# Substitutions in a nanobody designed against a Rhodococcus metallo-endopeptidase

The target is an ImmA/IrrE family metallo-endopeptidase from Rhodococcus: MDRLYDAAAELGVSVVERPLPGRQRGRYIHVKRRIILNARLQYRQKVHTLGHELGHAHHGDEHDETPGSVTAIRQERRADEFAAKLLIDAYDYEVIERMYGPHIPTLAVQLGVTAPMVYAWQSMQRRNSFNRQFGR

The starting nanobody, numbered sequentially along its chain, is: QLQLQESGPGLVKPSETLSLTCTVSGGSIGYEYTIWGWIRQPPGKGLEWIGHIFPLIETTYEPSLENRVTISVDTSKNQFSLKLSSVTAADTAVYYCARETSSGYLYHRGQGTLVTVSS

Predicted structure:
Amino acid sequence: MDRLYDAAAELGVSVVERPLPGRQRGRYIHVKRRIILNARLQYRQKVHTLGHELGHAHHGDEHDETPGSVTAIRQERRADEFAAKLLIDAYDYEVIERMYGPHIPTLAVQLGVTAPMVYAWQSMQRRNSFNRQFGR
Amino acid sequence: QLQLQESGPGLVKPSETLSLTCTVSGGSIGYEYTIWGWIRQPPGKGLEWIGHIFPLIETTYEPSLENRVTISVDTSKNQFSLKLSSVTAADTAVYYCARETSSGYLYHRGQGTLVTVSS
Repeated sequence: MDRLYDAAAELGVSVVERPLPGRQRGRYIHVKRRIILNARLQYRQKVHTLGHELGHAHHGDEHDETPGSVTAIRQERRADEFAAKLLIDAYDYEVIERMYGPHIPTLAVQLGVTAPMVYAWQSMQRRNSFNRQFGR
Repeated sequence: QLQLQESGPGLVKPSETLSLTCTVSGGSIGYEYTIWGWIRQPPGKGLEWIGHIFPLIETTYEPSLENRVTISVDTSKNQFSLKLSSVTAADTAVYYCARETSSGYLYHRGQGTLVTVSS
């Protein structure tokens, strides 16, 4: 958690915790440089959500994108990948995966992150391996 | 473009099971770290979240529906589905399948399909 607040400070982003309606977990408001987290989130969800919104802040994303467009989809993917890189240490991941195998729920427990963050990590690694082989 | 399309019967009898399928095109459901969900809008009411699935990993349901709802994925058909058992007239609604962001917003959704529960 401290690592995430340090990242927010370096990006010039304020973080506030407030109740949010429905199933909304968080939001990044680019014009205000502000992240709102749902105050009801459990710890791992809060960590995941803050990392994701910091990804939007890092990339300067705005909410005016057309839903379902290539741009909007890419922004969400990049935000989850940013969160995975911030939350998961590459060395720790390698050691733990060798020890326990690649089973996502097991790795999520051992790494102390949400399963979607482990999935984002693995998906990013597969894409990076493909790009090195074919895209230089 | 990513497209989501709901399909299934528009009329379901009380006590039976509502069964809907969402077909996803323009993206892969099984290999993306995306969250796929179902929502509904009963007549004269706001949108209600039913549940979501992160493919090959986990499902989460609205607590009041948890006993009656199943969401599943068929990666070979690029589809995910909703089954809601023991329906009553209160389950009459327009049902939407949707893509959910990690922020919890329903970022992209289908056009919706009306399901009426009636004798």

All structures and effects on binding here are computed from a model's assessment of the predicted interface, and none is measured.

1. The substitution S102->A, in the nanobody's CDR3, is disfavored by the calculation. The serine hydrogen-bonds to target H48 and D80, rests against target H52, and makes a backbone hydrogen bond to target R25. Alanine lacks the hydroxyl, which may matter in this setting, but the variant cannot be placed reliably on the target. The starting design remains the current lead.

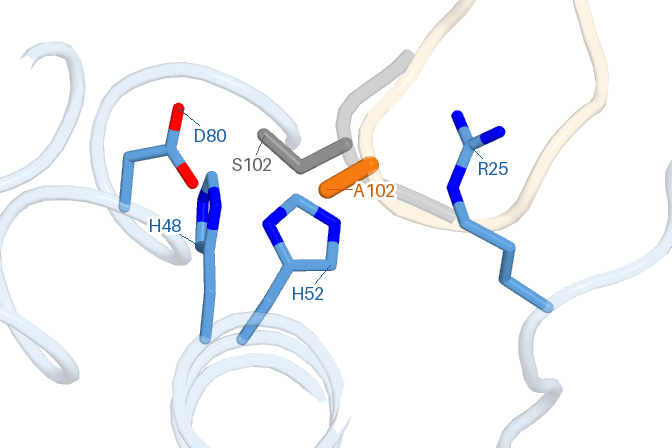
S102->A near target R25, H48, H52 and D80, with the old side chain gray, the new one orange and target residues blue. Throughout, dashed lines are the polar contacts of just the one model drawn; the description keeps to bonds found in a majority of the models.

2. E58->Y in CDR2, with Y105->D and Y107->D in CDR3, is also disfavored. E58 only grazes the target, whereas Y105 lies against target Q24 and R27, hydrogen-bonding to the former, and Y107 covers target P67 and A72. Trading both rings for short carboxylates plausibly costs packing, although no dependable binding geometry emerges to show it.

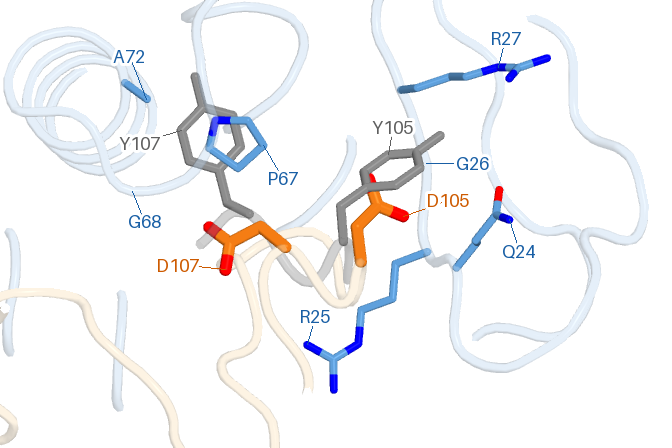
Y105->D and Y107->D beside target Q24, R27, P67 and A72.

3. The calculation favors I35->Y in CDR1, P55->V in CDR2 and S102->A together, and this variant becomes the current lead. Neither I35 nor P55 holds a steady contact, but Y35 reaches target P116 and V55 meets target Y119. A102 gives up the bonds to target H48 and D80, keeps its other contacts and adds a backbone hydrogen bond to target E76. Binder Y33 shifts its hydrogen bond from target E81 to D80, and binder Y31 loses its backbone bond to target Y119. Since S102->A alone is disfavored, the gain probably depends on the other substitutions, perhaps through their added nonpolar contact.

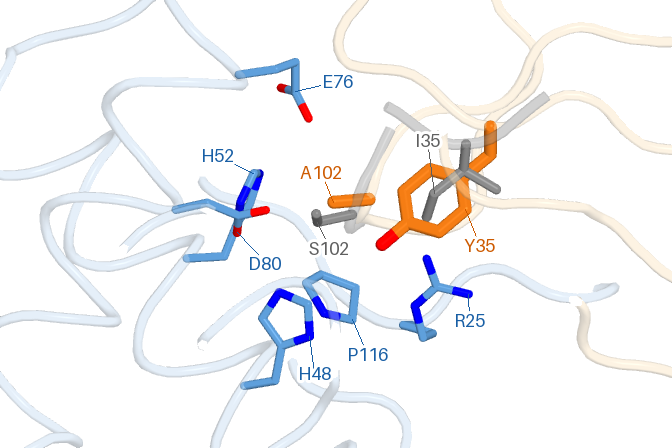
S102->A and I35->Y with target R25, H48, H52, E76, D80 and P116.

4. Combining V55->I, A102->S and Y105->D gives a variant that is disfavored relative to the current lead. I55 still touches target Y119. The restored serine bonds to target D80, but the backbone bonds from this position to target R25 and E76 disappear. D105 merely brushes target Q24, where tyrosine offers both packing and a hydrogen bond. Either CDR3 loss could contribute.

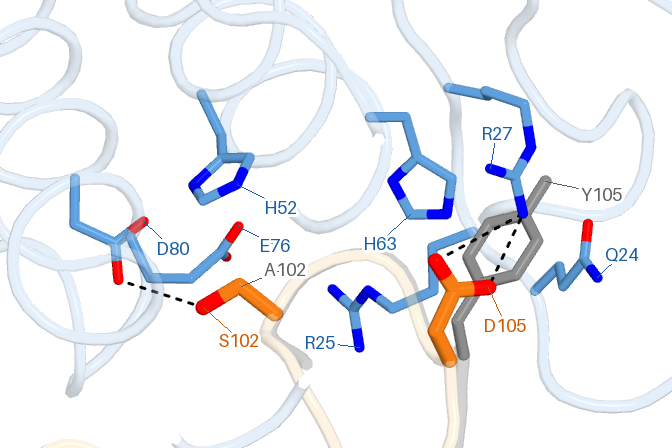
A102->S and Y105->D among target Q24, R25, R27, H52, E76 and D80.

5. S103->A, alone in CDR3, is strongly disfavored. The main chain of S103 pairs with that of target R25 and G26, at a strand, while the serine also hydrogen-bonds to target E53. The alanine variant finds no convincing placement. Only a hydroxyl is removed, which suggests that the bond to the glutamate helps hold the loop in register.

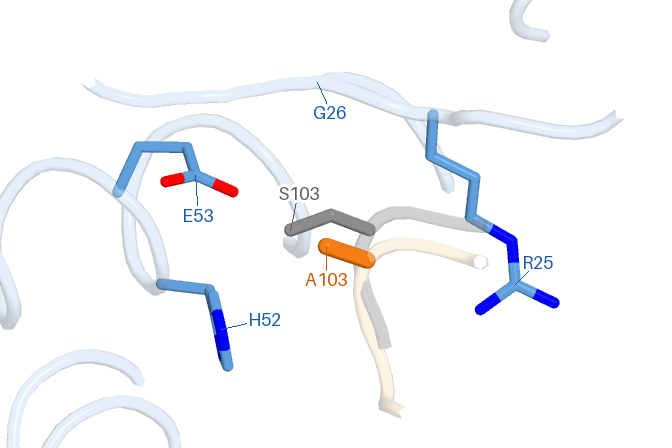
S103->A next to target R25, G26, H52 and E53.

6. Y35->L, A102->S and Y105->D are jointly disfavored by a wide margin. They remove the rings that lie on target P116 and on target Q24 and R27, and the resulting complex is too uncertain to interpret. The two CDR3 substitutions also occur in step 4, so the steeper fall hints that leucine is a poor replacement for Y35, though the variants differ at position 55 too.

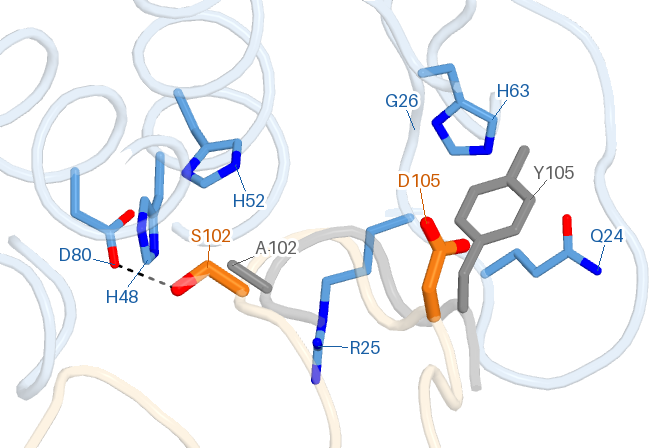
A102->S and Y105->D with target Q24, R25, H48, H52, H63 and D80.

7. The calculation strongly disfavors H52->Q in the binder's CDR2 combined with A102->E and Y107->W. In the current lead, binder H52 scarcely reaches target R25, A102 sits against the target's own H52, and Y107 contacts target P67, A72 and E76. No trustworthy arrangement is predicted for the variant. Glutamate at 102 might be crowded or repelled near target E76 and D80, but its effect cannot be separated from the others.

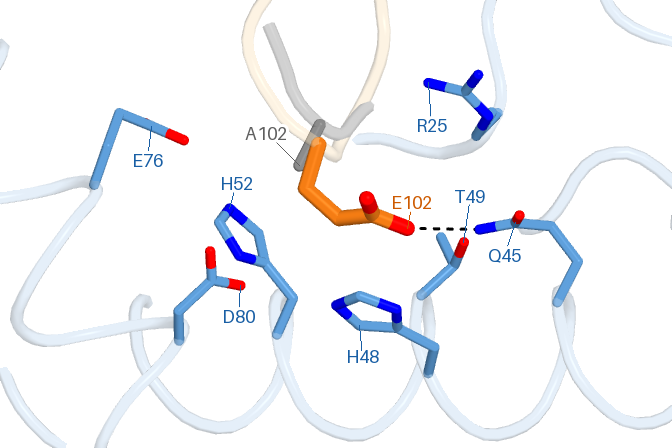
A102->E amid target R25, H48, H52, E76 and D80.

8. Y33->R and Y35->K in CDR1, together with A102->L, are heavily disfavored. Y33 lies against target R77, D80 and Y119, and Y35 against target P116. Flexible cations may substitute poorly for these flat rings, and leucine may be too large beside target H52. Both ideas are tentative, because the variant's position on the target is unresolved.

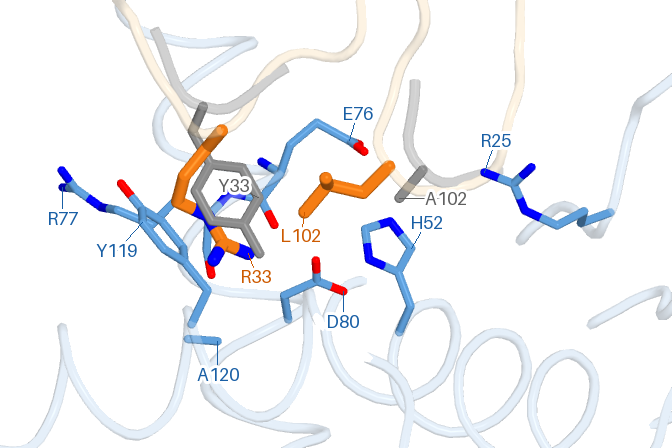
Y33->R and A102->L, with the variant laid onto the earlier design's pose, near target R25, H52, R77, D80 and Y119.

9. The calculation is essentially indifferent to T101->N in CDR3. Asparagine reproduces threonine's backbone hydrogen bond to target R25 and its packing against target E76, suggesting some freedom in the side chain. Binder A102 loses its bond to target E76 and binder Y105 its contact with target R27, at no evident cost. The current lead keeps threonine.

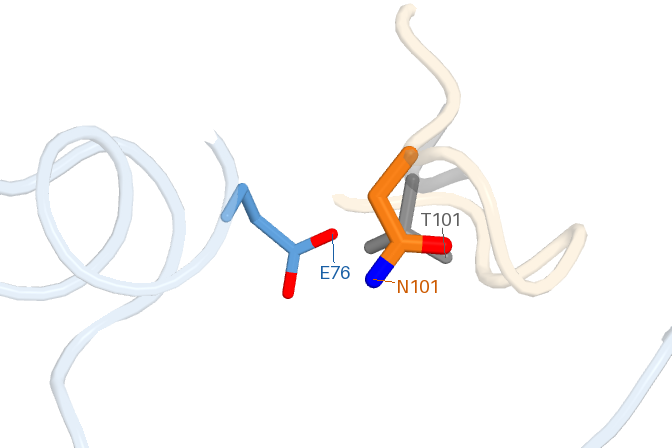
T101->N beside target E76.

10. I29->V in CDR1 is favored and is carried forward. Neither residue makes a lasting contact with the target, so contacts do not explain the gain. The smaller side chain may alter how the loop settles.

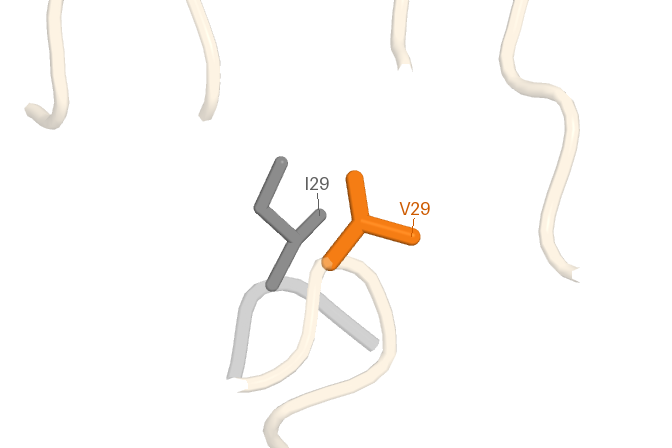
I29->V, with no target residue close enough to be drawn.

11. G30->S in CDR1, Y105->D and Y107->F are favored as a set, and all three enter the current lead. Position 30 remains without a steady contact. Whereas Y107 at this stage touches only target P67 and G68, phenylalanine also reaches A72, I73 and E76 on the adjoining helix. Shedding the hydroxyl may let the ring fit this largely nonpolar patch more closely. D105 gives up tyrosine's hold on target Q24, but binder G104 gains a backbone bond to target R23 and binder L106 packs against the same arginine. Y105->D also appears in three disfavored variants, so it may simply be tolerated here.

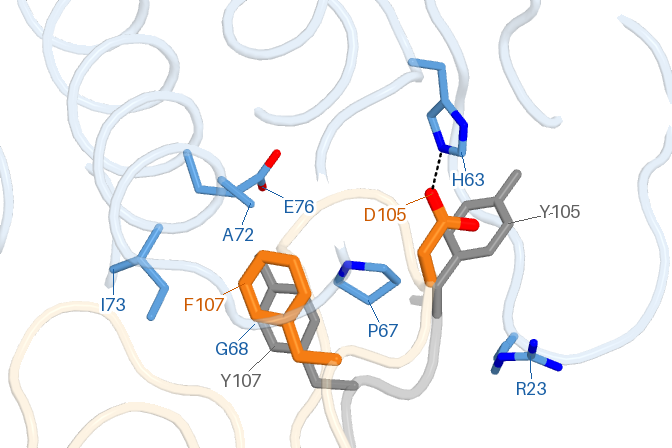
Y107->F and Y105->D with target R23, H63, P67, G68, A72, I73 and E76.

12. With E32->P in CDR1, A102->S and F107->D, the design is strongly disfavored. Proline cannot keep the salt bridge from E32 to target R77, and D107 retains only target P67 from the phenylalanine's patch. S102 hydrogen-bonds to target E76 but leaves target H52, while binder Y33 loses packing on target E81 and S123 and its backbone bond to target Y119. The cost seems to be spread over both loops.

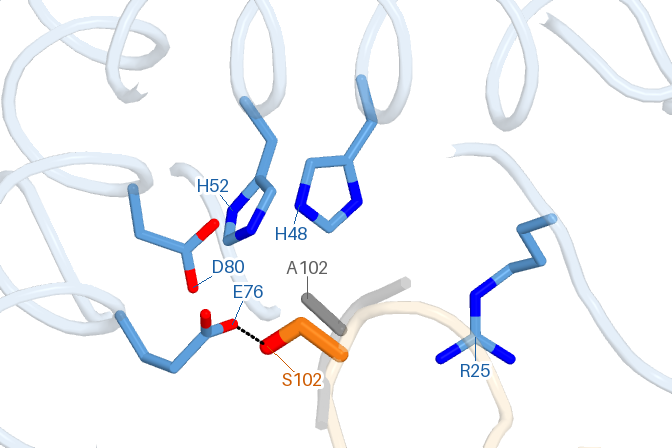
A102->S near target R25, H48, H52, E76 and D80.

13. Y33->N, accompanied by F107->Q and H108->S in CDR3, is likewise sharply disfavored. In the current lead, Y33 spans target R77, D80, E81, Y119, A120 and S123, a surface that asparagine only skims. Q107 keeps just target G68, S108 loses histidine's contact with that glycine, and binder E32 exchanges its salt bridge for contact with target Y119. Smaller polar groups appear unable to replace the rings' broad packing.

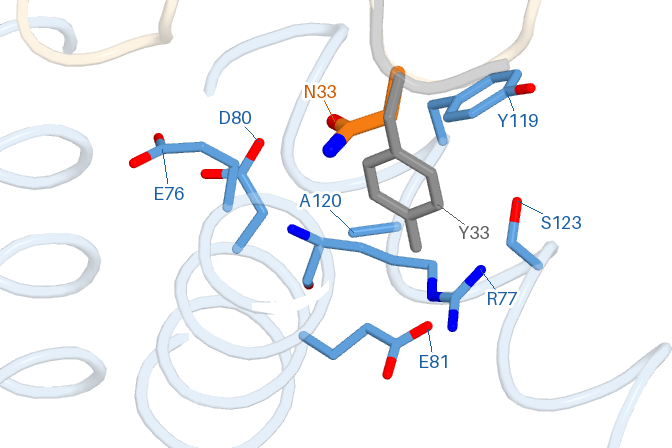
Y33->N facing target R77, D80, E81, Y119, A120 and S123.

14. The calculation heavily disfavors Y33->T combined with F54->Y in CDR2 and A102->S. Threonine touches target Y119 and A120 but no longer the helix bearing R77, D80 and E81. Y54 keeps its packing and bonds to the backbone of target P116, S102 bonds to target D80, and binder S103 gains main-chain pairing with target G26. These additions apparently fail to offset the missing ring at 33, the loss of binder E32's salt bridge and the release of target R23 by binder G104 and L106.

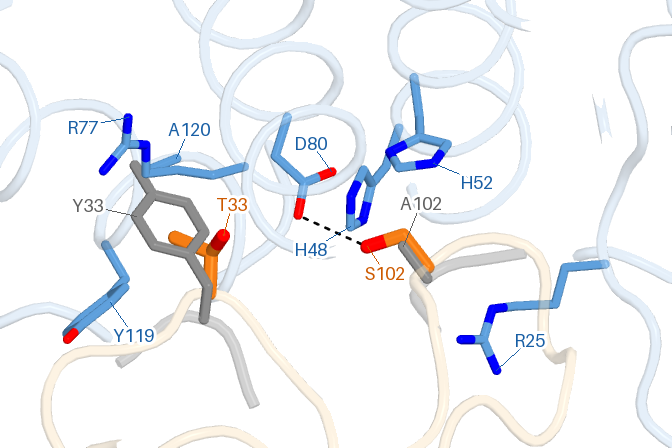
Y33->T and A102->S with target R25, H52, R77, D80, Y119 and A120.

15. E32->F, Y33->W and F107->L together are disfavored by a large margin. Tryptophan preserves most of tyrosine's packing and hydrogen-bonds to target D80 in place of E81. However, F32 lies on target Y119 and cannot form the salt bridge, binder I57 loses contact with Y119, and L107 reaches only target G68. These losses may matter more than the change at 33, which is not tested alone.

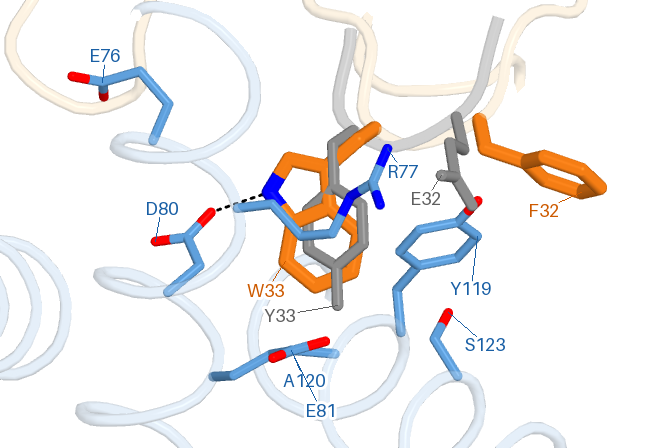
Y33->W and E32->F beside target R77, D80, E81, Y119, A120 and S123.

The best design is the one from step 11, carrying I29->V, G30->S, I35->Y, P55->V, S102->A, Y105->D and Y107->F. The calculation strongly favors it over the start, and its interface is predicted with moderate confidence. Its sequence is: QLQLQESGPGLVKPSETLSLTCTVSGGSVSYEYTYWGWIRQPPGKGLEWIGHIFVLIETTYEPSLENRVTISVDTSKNQFSLKLSSVTAADTAVYYCARETASGDLFHRGQGTLVTVSS

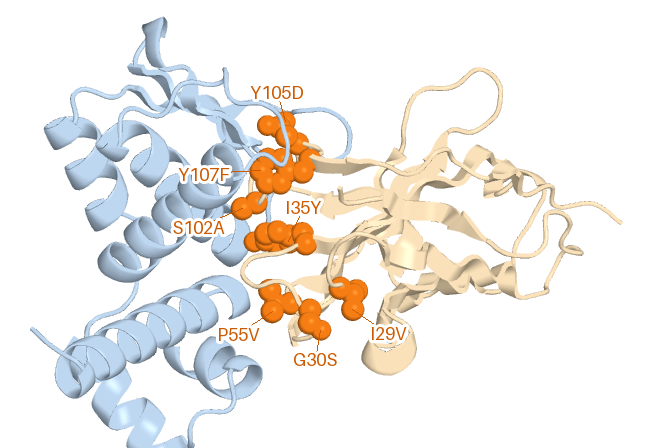
The whole final complex, with the target pale blue, the binder pale orange and side chains that differ from the start as orange spheres.

Against this target, the predictions favor aromatic packing on the helices combined with a CDR3 that hydrogen-bonds along target R23 to R25. In CDR1, they favor a tyrosine at 33 that bridges the helices bearing target E81 and Y119, with a glutamate at 32 to pair with target R77. Hydrophobic binder residues F54, V55 and I57 gather around target Y119. In CDR3, the preferred pattern is a small residue at 102, serine at 103 to engage target E53, and phenylalanine at 107 for the patch around target P67 and I73. Single substitutions support serine at 103 and valine at 29 most directly, while alanine at 102 is favored only alongside Y35 and V55. The predictions argue against removing the hydroxyl at 103 and, on the evidence of combined substitutions, against bulky residues at 102, nonaromatic residues at 33 or 107, and giving up the salt bridge at 32.